Designing a minibinder against a DUF6221 family protein

The target is a DUF6221 family protein from Nocardiaceae: MTIVEFIEARLAEDEQIAQSAIDPERPGTHWCWEDGERNPLQPGVEVEGLDTRAISLRTVEEYPTRHVGPLPAFILCQVEARQQGGLWHIARHDPARVLRQCAALRWTLDLIKGNWEDNLGSGDRASEADRVNDLAMIAAIWSGHPDFRQEWAA

The starting binder has 69 residues: MTDKQKNRLLNRLVFIAQFEPDPDAAIAEIRRIVAEALRDDGDTDEETIEKLRDIAEDVMEIAERTHER

Here is the predicted structure of the unmutated complex.
């Protein structure tokens, strides 16, 4: 498996996981937290007296109902234990952000591949060693994956 | 019923509607919780009864939609 094949496979998996969190008929791709009274929890604001049974991770996107007004497309979880240190990290890494990150990495990968074609000058193709030199830091995003090769770790 | 009480009830019921895998169990639990809310106020006024009915209808519709998939 080449380093390019590894990176593309990992991007496809991350995209698939992000897309699996999106209902295609009622899309919701941004996440936020709210308390048990449906008040939004704000990043950087301390939450005192928090009822952990009432903290909900939900989509930002809402859809109308017949009577009670708009409700989230989906509630992803409710937390019974207080975990304030991780709340904002979880909500920040929603499907919209993950898909944008993957798209940016694909754009970057395409630029790097184009540079291999432009800079060879003699018609030689970039070697796998040259490709590893250029891509090892990107591949390291997934350095915990079982297909990650130690020769990429620099 | 205060807005806080309404919102706490919605928070609880919408979660049940979306995550209980057995649709009959989801509907039964929703009905039980709404009935409990009606009994806890022995002087429940007509406006509160109507609000609870509206909540139950909307949440049961969510449960039905969720389990059609």
């Amino acid at each position: 498996m080449t380093i390019v094949e590894f990176i593309e496979a990992r991007l496809a998996e991350d995209e698939q996981i992000a897309q699996s969190a999106i209902d295609p008929e009622r899309p919701g791709t941004h996440w936020c937290w709210e308390d048990g009274e449906r008040n939004p929890l704000q990043p950087g604001v301390e939450v005192e007296g928090l009822d952990t049974r009432a903290i909900s991770l939900r989509t930002v996107e809402e859809y109308p109902t017949r009577h009670v007004g708009p409700l989230p497309a989906f509630i992803l979880c409710q937390v019974e234990a207080r975990q304030q240190g991780g709340l904002w990290h979880i909500a920040r890494h929603d499907p919209a952000r993950v898909l944008r990150q993957c798209a940016a990495l694909r754009w970057t990968l395409d630029l790097i591949k184009g540079n291999w074609e432009d800079n060879l000058g003699s018609g030689d193709r970039a070697s796998e060693a040259d490709r590893v030199n250029d891509l090892a830091m990107i591949a390291a995003i997934w350095s915990g994956h079982p297909d990650f090769r130690q020769e990429w770790a620099a | 019923m205060t807005d806080k009480q309404k919102n706490r009830l919605l928070n609880r019921l919408v979660f049940i509607a979306q995550f209980e895998p057995d649709p009959d169990a989801a509907i039964a639990e929703i009905r039980r919780i709404v009935a409990e809310a009606l009994r806890d106020d022995g002087d429940t006024d007509e406006e509160t009864i109507e609000k609870l009915r509206d909540i139950a209808e909307d949440v049961m519709e969510i449960a039905e939609r969720t389990h059609e998939r």

The binder's first helix lies against the target's Gly36 to Arg38 loop and the stretch from Phe74 to Gln78. Its third helix meets the target loop from Thr65 to Val68, and its tail end reaches target Asp23 and Arg26. All structures here are models, and every outcome is a prediction drawn from them. Each mutant is compared with the incumbent, the best design so far.

What happens when we change binder Asn11 to Met? In the first helix, this asparagine hydrogen-bonds to target Ser56 and Gln78 and rests against Gly36.

Result: The mutant ranks about level, and the starting design stays. Methionine gives up the side-chain hydrogen bonds but packs against target Glu34, Gly36, Arg38 and Ile75, which may compensate.

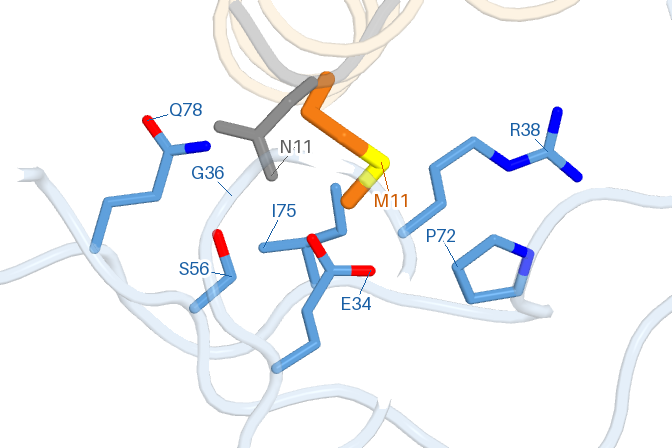
Asn11 to Met near target Gly36, Ser56, Ile75 and Gln78, with the old side chain gray, the new one orange and target residues blue. Each close-up shows one of several predicted models, with close polar atoms joined by dashes; the text counts only contacts that most of the models share.

Binder Arg65, in the third helix, leans on target Arg26, placing two positive charges together. What does Arg65 to Trp do?

Result: Predicted binding is essentially unchanged, and the mutation is not kept. Tryptophan lies against target Asp23 and Arg26. The like-charge pairing was probably costing little.

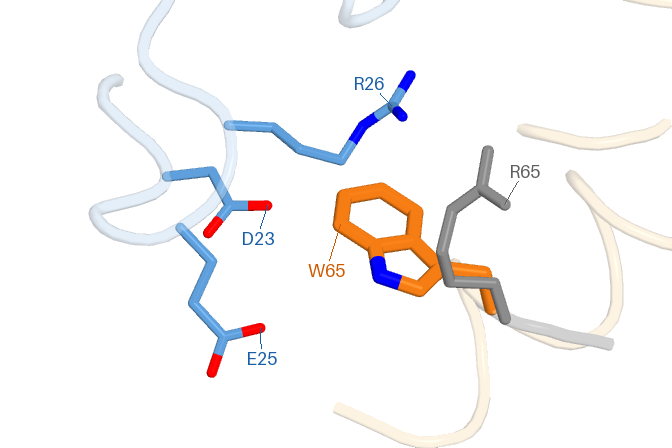
Arg65 to Trp beside target Asp23, Glu25 and Arg26.

How about Ile62 to Glu, on the same binder helix? The isoleucine only grazes target Leu71.

Result: The incumbent stays, as the two rank about the same. Glutamate forms a salt bridge with target Arg26, but the cost of drawing charges out of water may cancel the gain.

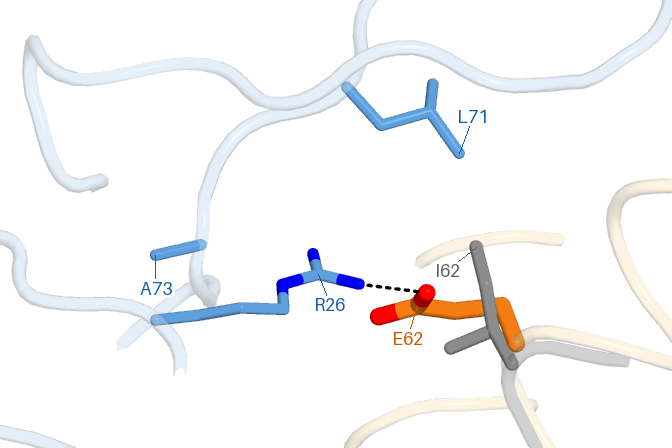
Ile62 to Glu with target Arg26, Leu71 and Ala73.

Binder Asp54, also in the third helix, rests against target His67. What follows from Asp54 to Asn, which removes the charge but keeps the shape?

Result: The change is computed to be neutral and is set aside. Asparagine makes the same contact, so the charge seems unimportant in this design.

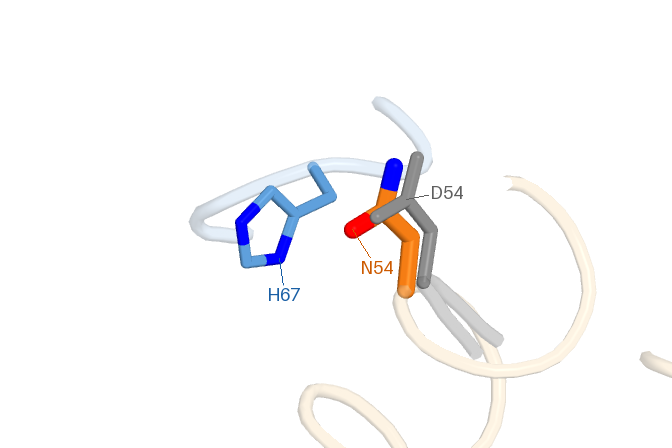
Asp54 to Asn next to target His67.

In the binder's first helix, Phe19 lies against target Phe74, Ile75 and Leu76. How does Phe19 to Glu fare?

Result: It ranks roughly even with the incumbent and is not adopted. Glutamate makes no lasting contact with the target, suggesting that the phenyl ring contributes less than its hydrophobic neighbors would lead us to expect.

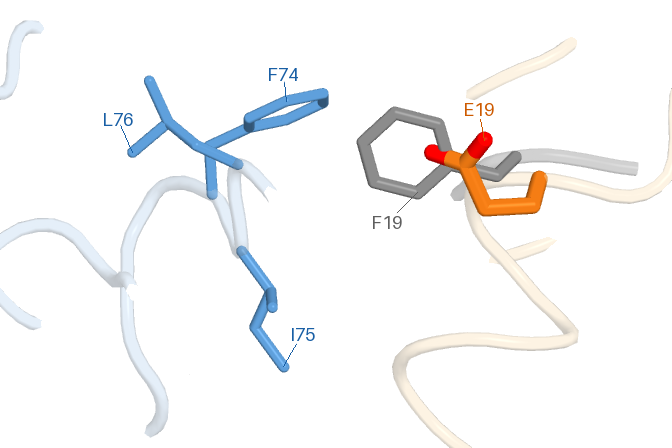
Phe19 to Glu alongside target Phe74, Ile75 and Leu76.

Next door, binder Gln18 packs against target Phe74 and hydrogen-bonds to the backbone of Ile75. What do you expect from Gln18 to Leu?

Result: This mutation is predicted to destabilize the complex severely and is rejected. The model cannot place the binder reliably. Leucine has no way to bond to the target's backbone, so the glutamine's amide is probably an anchor.

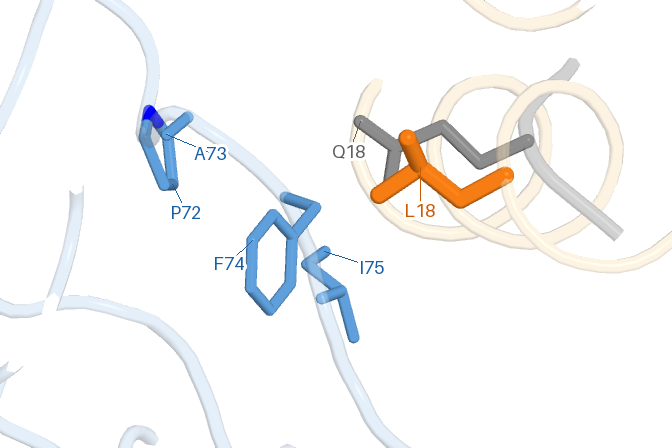
Gln18 to Leu by target Pro72, Ala73, Phe74 and Ile75.

Earlier in that helix, binder Arg8 lies along target Glu37 and forms a salt bridge with it. What is the effect of Arg8 to His?

Result: The mutant is predicted to bind more weakly, so arginine stays. Histidine touches target Glu37 and hydrogen-bonds to the backbone of Gly36. Being shorter and mostly uncharged, it apparently cannot make up for the salt bridge.

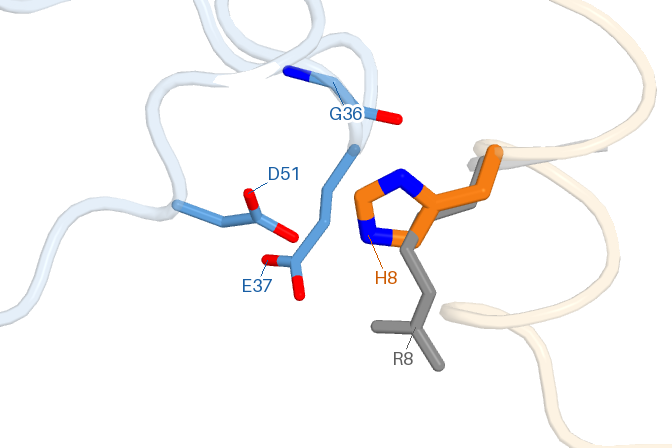
Arg8 to His with target Gly36, Glu37 and Asp51.

Binder Asp58, in the third helix, hydrogen-bonds to target Thr65 and the backbone of His67 and Val68. Where does Asp58 to Phe leave us?

Result: With a far poorer predicted binder, which is discarded. No dependable binding arrangement emerges. A small carboxylate suits a loop offering backbone NH groups, whereas a phenyl ring cannot take over those bonds and probably crowds the loop.

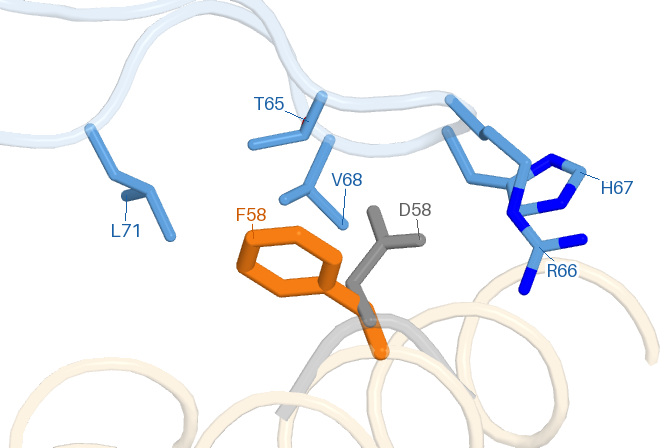
Asp58 to Phe at target Thr65, Arg66, His67, Val68 and Leu71.

What about Arg8 to Tyr, putting an aromatic ring and hydroxyl where the binder's arginine pairs with target Glu37?

Result: It ranks lower and is dropped. The binder's placement is too uncertain to read contacts from, though the missing positive charge is a plausible cause.

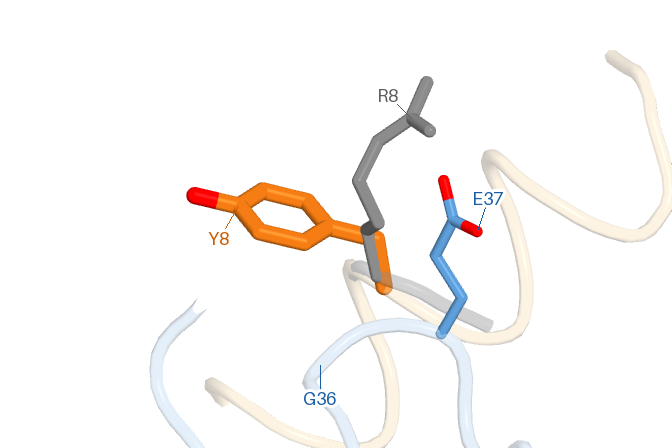
Arg8 to Tyr near target Gly36 and Glu37.

And Arg8 to Ile, which offers a branched hydrocarbon in place of that same salt bridge to target Glu37?

Result: This is computed to be unfavorable, and Arg8 remains. Isoleucine still packs against Glu37, so contact alone seems insufficient. The histidine, tyrosine and isoleucine mutants all lack arginine's long, charged reach.

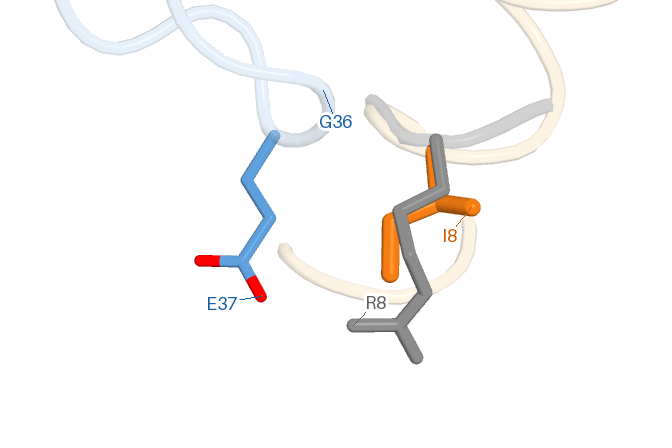
Arg8 to Ile beside target Gly36 and Glu37.

Binder Glu61, in the third helix, forms a salt bridge with target Arg66. What comes of Glu61 to Asp, one carbon shorter?

Result: The mutation is predicted to stabilize the complex, and this design becomes the incumbent. The salt bridge survives, and binder Glu57 now also pairs with Arg66. Binder Asp58 gains a hydrogen bond to the Arg66 backbone, and Asp54 gains one to His67. The shorter side chain may let the target loop settle closer to the helix.

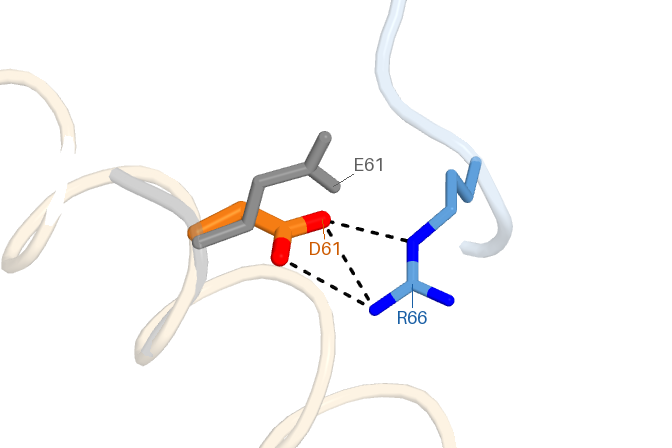
Glu61 to Asp facing target Arg66.

With Asp61 in place, binder Asp54 both touches and hydrogen-bonds to target His67. How does Asp54 to Trp compare?

Result: Predicted binding is weaker, so the incumbent holds. Tryptophan packs against His67 without the hydrogen bond, and binder Asn11 loses its backbone hydrogen bond to target Gln78. Either loss could contribute.

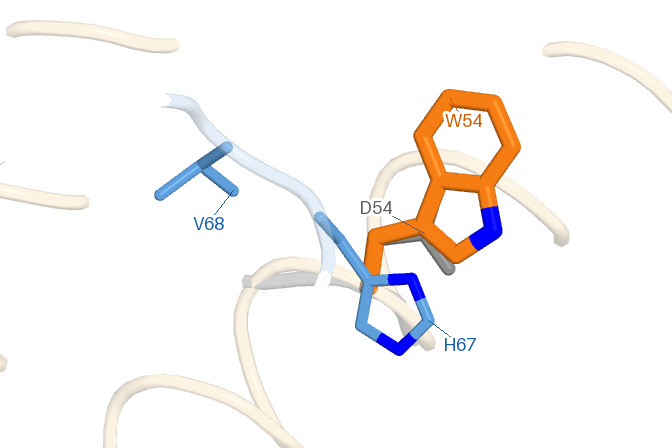
Asp54 to Trp near target His67 and Val68, in the Asp61 design.

Return to binder Phe19, against target Phe74, Ile75 and Leu76. What does Phe19 to His bring?

Result: The mutant is predicted to bind more tightly and takes over as incumbent, carrying Asp61 and His19. Histidine keeps a ring against Phe74 and adds a hydrogen bond to the Ile75 backbone. Binder Gln18 gains one to the backbone of target Ala73, while Asp54 loses its bond to His67. Since glutamate here made no difference, the benefit probably comes from a polar ring suited to the target's backbone, rather than from polarity alone.

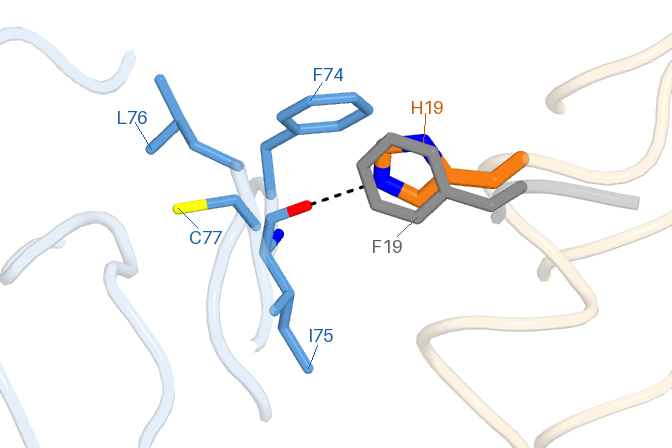
Phe19 to His with target Phe74, Ile75, Leu76 and Cys77.

In this incumbent, binder Asp54 simply rests against target His67. How does Asp54 to Trp do in that setting?

Result: This time it ranks about the same, and it is not carried forward. Tryptophan again packs against His67, but there is now no hydrogen bond to forfeit. That fits the neutral Asn54 mutant too, and suggests that a mutation's cost depends on the surrounding design.

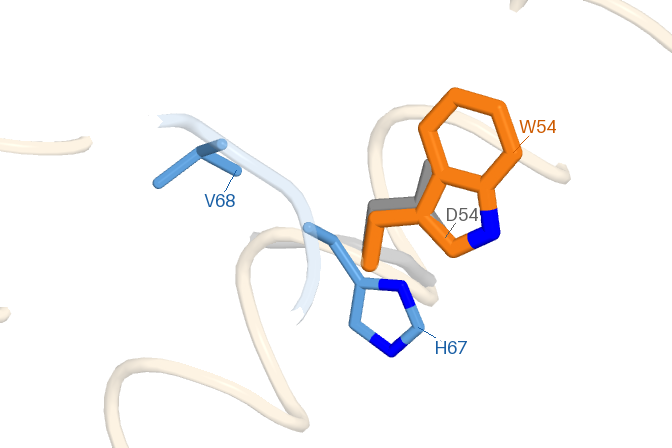
Asp54 to Trp near target His67 and Val68, in the Asp61 and His19 design.

At the binder's C-terminus, Arg69 forms a salt bridge with target Asp23. What does Arg69 to Lys change?

Result: Little in predicted binding, and the incumbent stands. Lysine keeps the salt bridge, so either positive side chain seems to serve. Binder Asn11 loses a hydrogen bond to target Gln78 without evident cost.

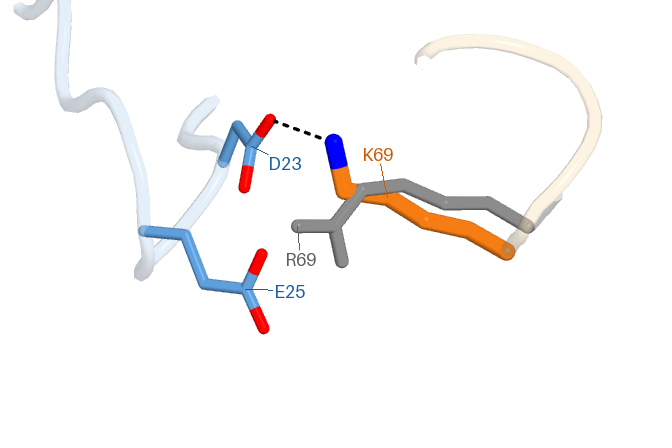
Arg69 to Lys by target Asp23 and Glu25.

Binder Lys51, in the third helix, has no persistent contact with the target. What happens with Lys51 to Tyr?

Result: The mutant is a poorer predicted binder and is not kept. Tyrosine only brushes target Val68, yet contacts shift elsewhere. Binder Leu10 leaves Val68 and touches Arg38, Asn11 loses hydrogen bonds to Glu34 and Gln78, and Gln18 gains one to the Pro72 backbone. The binder may sit differently, but the contacts do not clearly explain the drop.

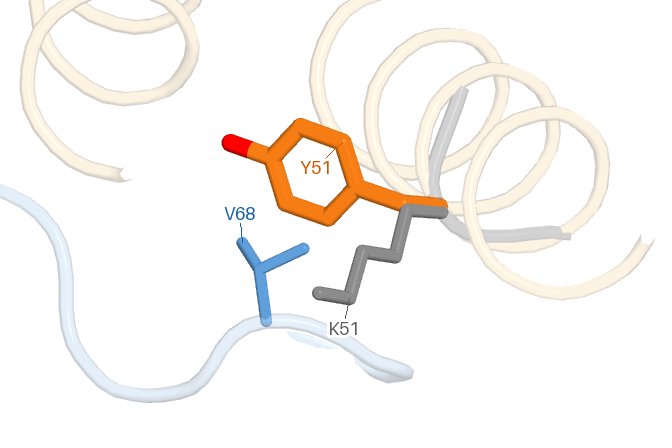
Lys51 to Tyr near target Val68.

The best design combines Glu61 to Asp with Phe19 to His. It ranks far higher than the start, and its interface is modeled with confidence: MTDKQKNRLLNRLVFIAQHEPDPDAAIAEIRRIVAEALRDDGDTDEETIEKLRDIAEDVMDIAERTHER

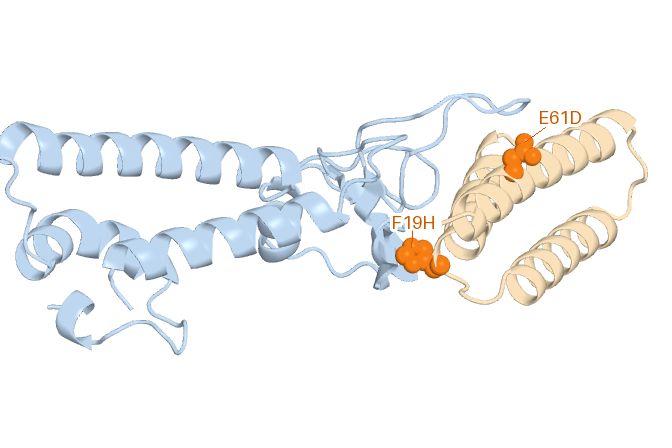
The whole final complex, with the target pale blue, the binder pale orange and the changed side chains, His19 and Asp61, as orange spheres.

So what does this target want? The predictions favor polar side chains that bond to its backbone. On the binder's first helix, that means the Gln18 amide against target Ala73 and Ile75, and the His19 ring against Phe74 and Ile75, along with positively charged Arg8 for target Glu37. On the third helix, it means small acids: Asp58 for the target loop from Thr65 to Val68, and Asp61, joined by Glu57, for Arg66. Binder Leu10, Val14 and Phe15 supply hydrophobic packing around target Val68, Leu71 and Ile75, although they were never varied.

Binder positions 11, 62, 65 and 69 tolerate the substitutions tried without gaining from them, and position 54 appears tolerant when it has no hydrogen bond to lose. The predictions argue against hydrophobic replacements for Gln18 or Asp58, against giving up the charge of Arg8, and against tyrosine at position 51.